Substitutions in a minibinder against an archaeal DNA polymerase beta domain

The target is a DNA polymerase beta domain protein region from Archaea.

Target sequence: MQEKQSLDKLKVAVKKLREHYDVHAVILFGSRARGDYKPWSDYDLLIIADFTERYLDRIGRLLEILDLGINLEPHPYTLNEALEMLKKGSPTILDALSEGIILFESKKFEVVKKAYEELLKKGLKKSKVSYVLPEKE

Starting binder sequence: MLEEILERFAEKALEEFAKRNGVDEEEKREFLYFLERKMKRLVKRLLEAIKYFGGPEALEDLEDLPRLVYYILEYYARRRRRREEEE

The predicted pose of the binder on its target:
Amino acid sequence: MQEKQSLDKLKVAVKKLREHYDVHAVILFGSRARGDYKPWSDYDLLIIADFTERYLDRIGRLLEILDLGINLEPHPYTLNEALEMLKKGSPTILDALSEGIILFESKKFEVVKKAYEELLKKGLKKSKVSYVLPEKE
Amino acid sequence: MLEEILERFAEKALEEFAKRNGVDEEEKREFLYFLERKMKRLVKRLLEAIKYFGGPEALEDLEDLPRLVYYILEYYARRRRRREEEE
């Protein structure tokens, strides 16, 4: 019952995001995606879209747009920002890609998935506390 | 350390917000509790943004921290008003 209500609100969140942006991906990650959450845990959403605002302005706008009665924590990045974060080993991007639940994706998201697969082939590993990027020559 | 600095900013911003909006001492505790929880998460996101796609402009994002506190306080104020209207 409560899980169904939260799922419905996540579906509304995706619809609202798509009304305001060209969205490439919305991915639930963190404890809500892993299943080890507490009742007070946030819903961490990775949002990859055509943001033109400065990062803090994205946060302000998303707090307004996604005021849906559950504790949503937006992580709003452009496609290029997501790719840079991935190549630099951002735990946020890597957690979303490794354990996230994809709520929405478009064809433009494929470039991120391919880049992630390349890191895995080159030996990306997750420890209990961090990620270890593959070494370069 | 950065979290402690930001908490001091948040306390100052909350005092100013409370004066402008008529928030009493009991309400300030509610705002502070919400602000502290939300700030911890969002500061972490800001630090990641600075680390992973910042450049010479990364310092401009640090100057925007008062705006982040403002967004959070306005967000909580809207939630409170909505709950009160539903009663």

Every structure and binding outcome here is a prediction drawn from a modelled interface, not a measurement.

Variant 1. The predicted interaction between the target and the A49S variant is essentially unaffected. Neither alanine nor serine makes a lasting target contact from this site in the binder's helix 2, so the added hydroxyl seems to find no partner. Some contacts shift elsewhere, and the starting design stays.

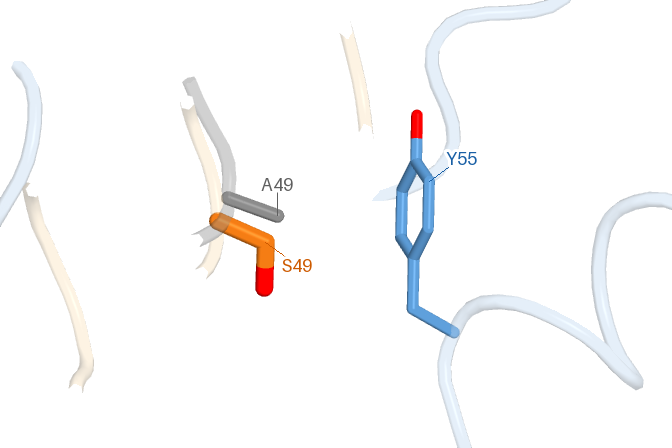
A49S near target Tyr55, with the old side chain in gray, the new one in orange and the target in blue. Throughout, dashed lines are the polar contacts of just the one model drawn; some don't hold up in repeat predictions, and the text doesn't count them.

Variant 2. Note on Y52N: it weakens predicted affinity for the target. Binder Tyr52, in helix 2, lies against target Met85 and the stretch from Lys88 to Pro91, with a backbone hydrogen bond to Lys88. With asparagine, the binder cannot be placed reliably, perhaps because a small polar side chain cannot cover this surface as a ring does. Tyr52 stays.

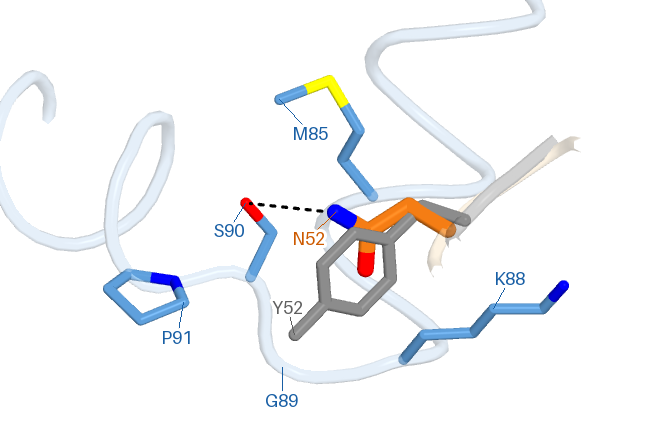
Y52N with target Met85 and Lys88 to Pro91.

Variant 3. In this model, R45M appears to leave the binder better at binding the target. Arg45, in binder helix 2, touches and hydrogen bonds to target His75; methionine gives up the bond but rests against both Glu73 and His75. Binder Glu48 also gains contact with target Met85 and a hydrogen bond to Ser90, and binder Phe53 reaches target Tyr55. A flexible nonpolar chain may let the helix settle more closely. R45M is carried forward.

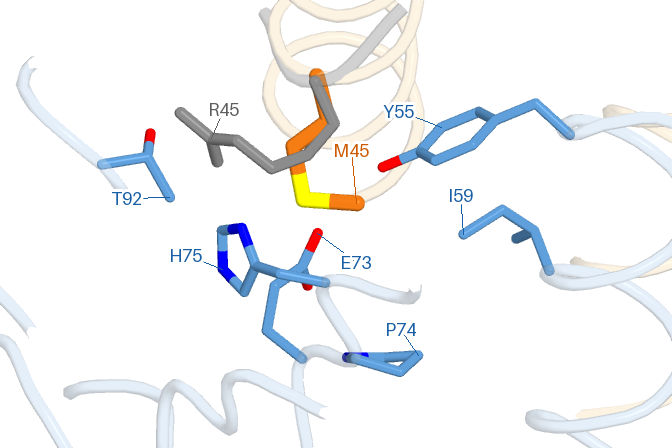
R45M with target Tyr55, Ile59, Glu73, Pro74, His75 and Thr92.

Variant 4. Computationally, the binder carrying P56I compares unfavorably with the best design so far. Neither residue holds a target contact from this position in binder helix 3, but binder Phe53 loses touch with target Tyr55. The effect may be indirect, with proline helping to shape the nearby backbone. Pro56 stays.

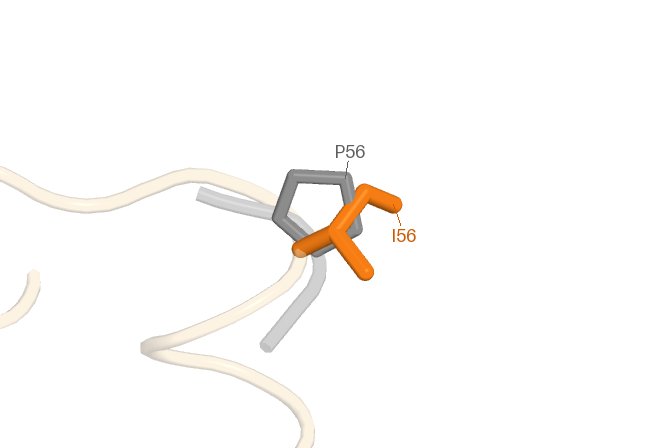
P56I, with no target residue near enough to draw.

Variant 5. Against the best design so far, Y52E is predicted to make a poorer binder. Glutamate keeps the packing and backbone hydrogen bond with target Lys88, but gives up Met85, Gly89, Ser90 and Pro91. The contacts that binder Glu48 and Phe53 gained with R45M also disappear. As with asparagine, losing the broad ring is a likely cause. Tyr52 stays.

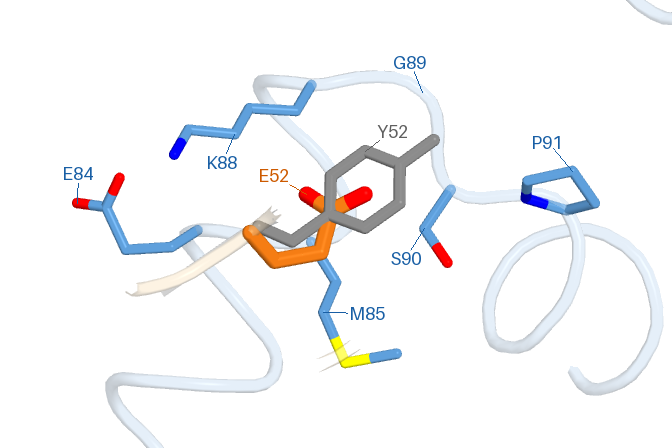
Y52E with target Glu84, Met85 and Lys88 to Pro91.

Variant 6. The modelled interaction between the target and the R79Y variant benefits greatly. Arg79, in binder helix 3, hydrogen bonds to target Asn71, whereas tyrosine lies along the loop formed by Gly69, Ile70 and Asn71. Target Asn71 also gains packing from binder Phe34 and a hydrogen bond from binder Lys38, while binder Tyr75 bonds to the backbone of target Leu72 and leaves Asp67. The flat ring probably helps seat this loop against both helices. R79Y joins R45M.

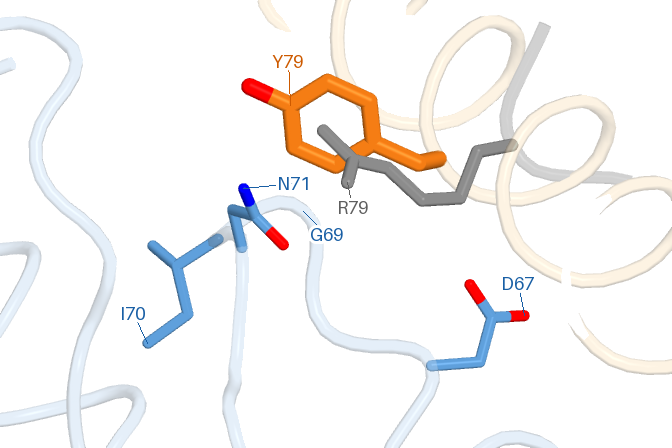
R79Y with target Asp67, Gly69, Ile70 and Asn71.

Variant 7. Note on Y52F+L65F: the pair sharply weakens predicted affinity. Binder Phe52 keeps the tyrosine's contacts and adds target Gly89 and Pro91. In binder helix 3, Leu65 only grazes target Leu56, and Phe65 has no lasting partner. Elsewhere, binder Asp64 comes near the like charge of target Asp57, and binder Phe34 loses target Asn71. Extra bulk at position 65 might disturb the helices, but neither substitution is tested alone. Both are dropped.

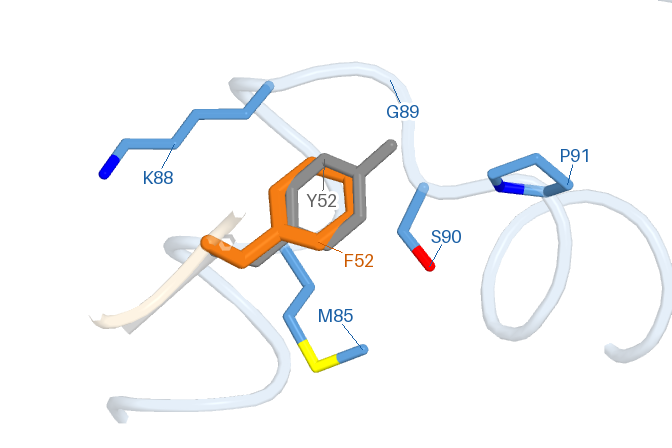
Y52F with target Met85 and Lys88 to Pro91.

Variant 8. In this model, D61Y appears to leave the binder much worse at binding the target. Asp61, in binder helix 3, forms a salt bridge with target Arg54, hydrogen bonds to the Tyr55 backbone and touches Leu56. Tyrosine touches the same residues without either polar interaction, and binder Tyr52 loses target Met85. Packing seems a poor replacement for a charge pair here. Asp61 stays.

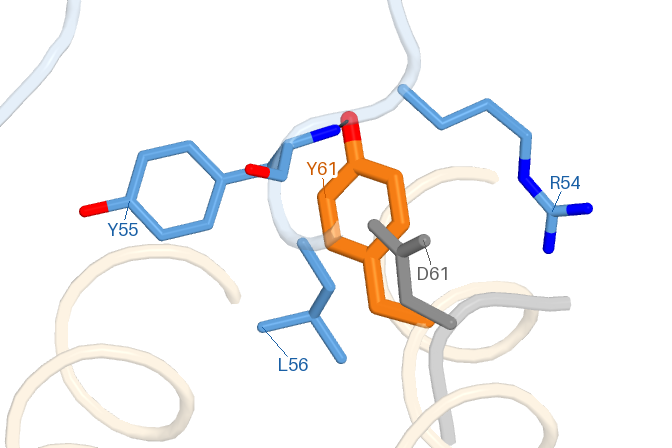
D61Y with target Arg54, Tyr55 and Leu56.

Variant 9. Computationally, the binder carrying F53A+Y75P compares very unfavorably with the best design so far. In binder helix 2, Ala53 still meets target Tyr77, Glu81 and Met85 but no longer reaches Tyr55. In helix 3, Pro75 loses the tyrosine's packing against target Leu63 and its hydrogen bonds to the Ile70 and Leu72 backbone. Proline may also distort the helix, though the two effects cannot be separated here. Neither substitution is kept.

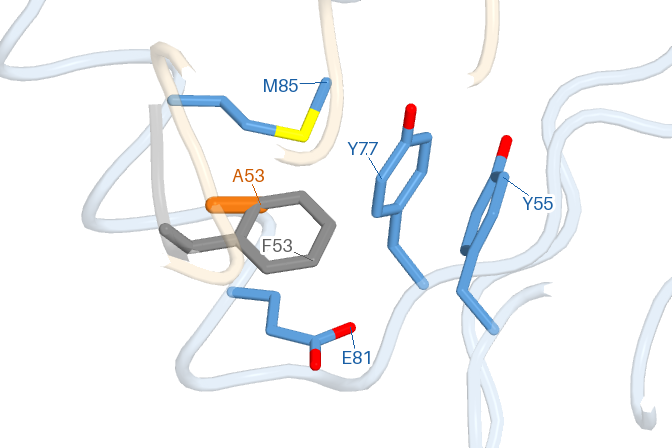
F53A with target Tyr55, Tyr77, Glu81 and Met85.

Variant 10. Against the best design so far, Y75L is predicted to make a far poorer binder. Leucine keeps contact with target Leu63 and adds Asp67, but has no hydroxyl to bond with the Ile70 and Leu72 backbone. Binder Phe34, Arg78 and Tyr79 also lose contacts in this region, suggesting that the tyrosine organizes its surroundings. Tyr75 stays.

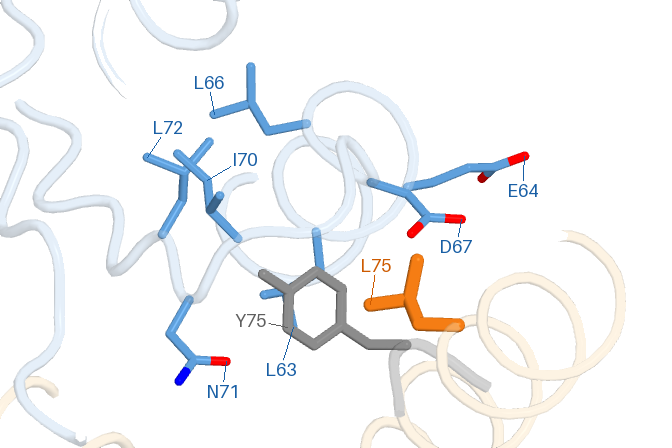
Y75L with target Leu63, Asp67, Ile70, Leu72 and their neighbors.

Variant 11. The predicted interaction between the target and the E48P variant suffers badly. Glu48, in binder helix 2, hydrogen bonds to target Thr92; with proline, no dependable arrangement of the complex emerges. Proline removes the carboxylate and tends to break helices, and either could contribute. Glu48 stays.

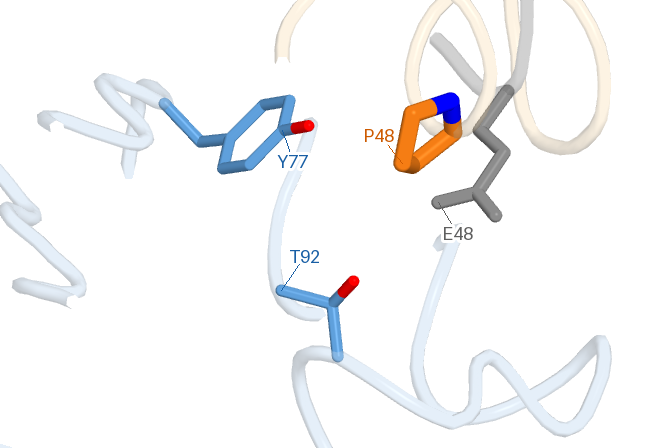
E48P with target Tyr77 and Thr92.

Variant 12. Note on E60R+Y76W: the pair greatly weakens computed affinity. Both sites are in binder helix 3. Glu60 touches target Arg54 and forms a salt bridge with it, whereas Arg60 puts a like charge beside it. Neither tyrosine nor tryptophan at position 76 holds a target contact. Repulsion or a poor fit of the larger ring could be responsible, and this variant cannot distinguish them. The pair is dropped.

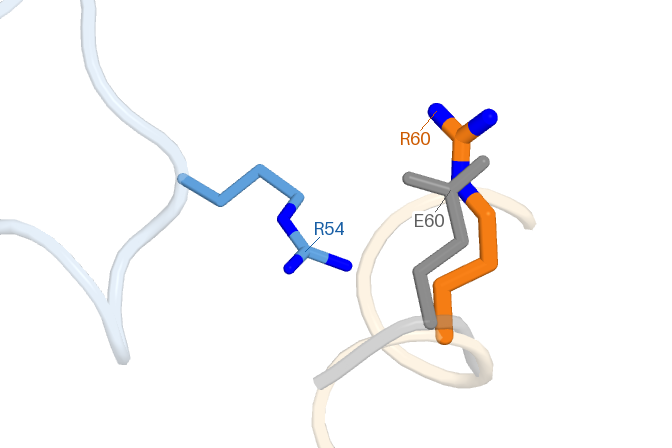
E60R with target Arg54.

Variant 13. In this model, Y71W appears to leave the binder about as good at binding the target as before. Tyr71, in binder helix 3, rests on target Gly60, and tryptophan extends that contact to Leu56. The open surface over a glycine seems to accommodate either ring, with no clear reward for size. Tyr71 stays.

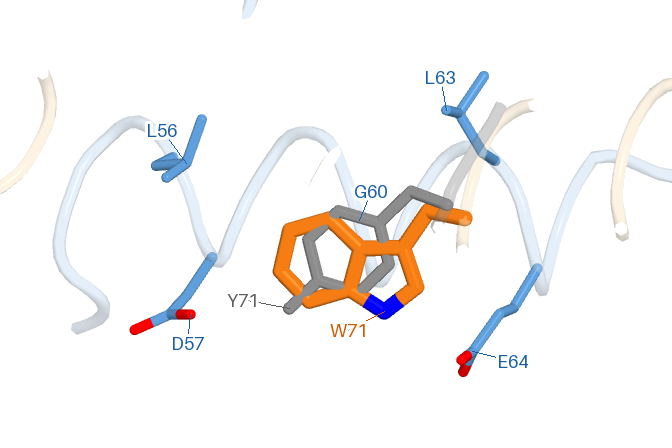
Y71W with target Leu56, Asp57, Gly60, Leu63 and Glu64.

Variant 14. Computationally, the binder carrying Y75D binds far less favorably than the best design so far. Aspartate still touches target Leu63 but makes neither backbone hydrogen bond to Ile70 or Leu72. Binder Lys38 and Arg78 lose their own bonds to the target backbone, and binder Phe34 leaves target Asn71. Together with Y75L, this suggests the site needs both tyrosine's reach and its hydroxyl. Tyr75 stays.

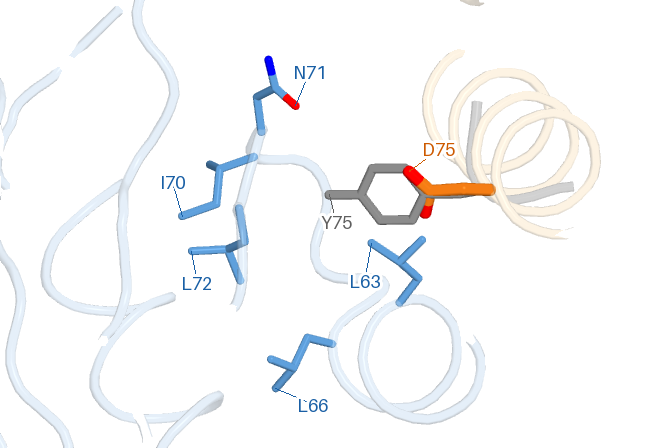
Y75D with target Leu63, Leu66 and Ile70 to Leu72.

Variant 15. Against the best design so far, E48V is predicted to make a much poorer binder. Valine's side chain cannot replace the hydrogen bond to target Thr92, and the binder's placement again becomes uncertain. Both valine and proline lack a polar side-chain group and suit helices less well than glutamate, so both explanations remain open. Glu48 stays.

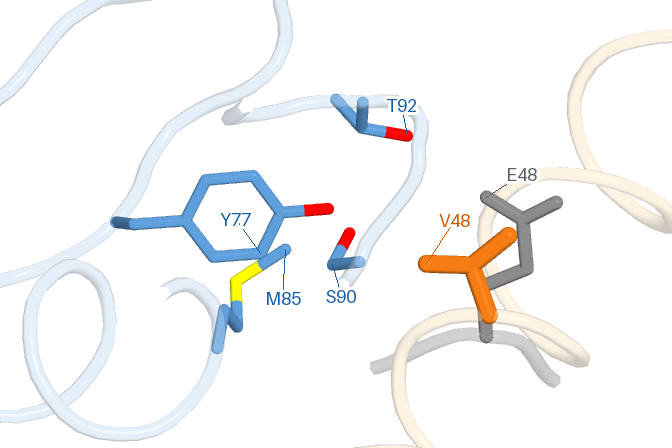
E48V with target Tyr77, Met85, Ser90 and Thr92.

Variant 16. The modelled interaction between the target and the E60R+E87Q variant benefits. Binder Arg60 again replaces a salt bridge to target Arg54 with a nearby like charge, and position 87, at the binder's tail, has no lasting target contact before or after. The contacts do not explain the gain. The contrast with variant 12 casts suspicion on Y76W there, but neither substitution here can be credited alone. Both are carried forward.

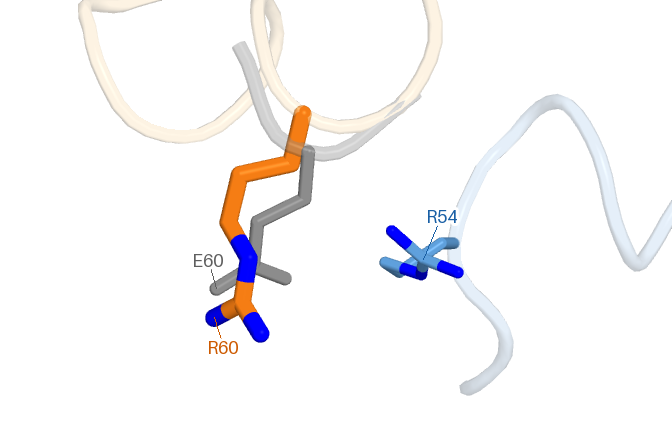
E60R beside target Arg54.

The best design overall carries R45M+E60R+R79Y+E87Q. It is predicted to bind far better than the starting design, with a confidently modelled interface.

Final binder sequence: MLEEILERFAEKALEEFAKRNGVDEEEKREFLYFLERKMKRLVKMLLEAIKYFGGPEALRDLEDLPRLVYYILEYYARYRRRREEEQ

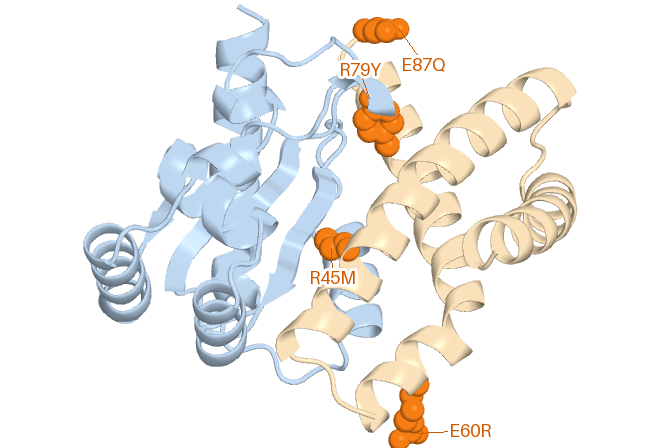
The final complex, with the target in pale blue, the binder in pale orange and the side chains that differ from the start as orange spheres.

On binder helix 2, the predictions favor methionine at 45 against target Tyr55, Ile59, Pro74 and His75, glutamate at 48 to hydrogen bond with target Ser90 and Thr92, and tyrosine at 52 over target Met85 and Lys88. Binder Phe53 extends this packing, while binder Lys38 and Arg41 meet the acidic patch of target Asp42, Asp44 and Glu73, though none of these three is tested alone.

On binder helix 3, they favor aspartate at 61 facing target Arg54, an aromatic ring at 71 over target Gly60, and tyrosines at 75 and 79 to bond with and cover the target stretch from Gly69 to Leu72. They argue against small or charged replacements for binder Tyr52 or Tyr75, leucine at 75, proline or valine at 48, trading the charge at 61 for a ring, and replacing Pro56 with isoleucine, even though that position makes no steady contact of its own.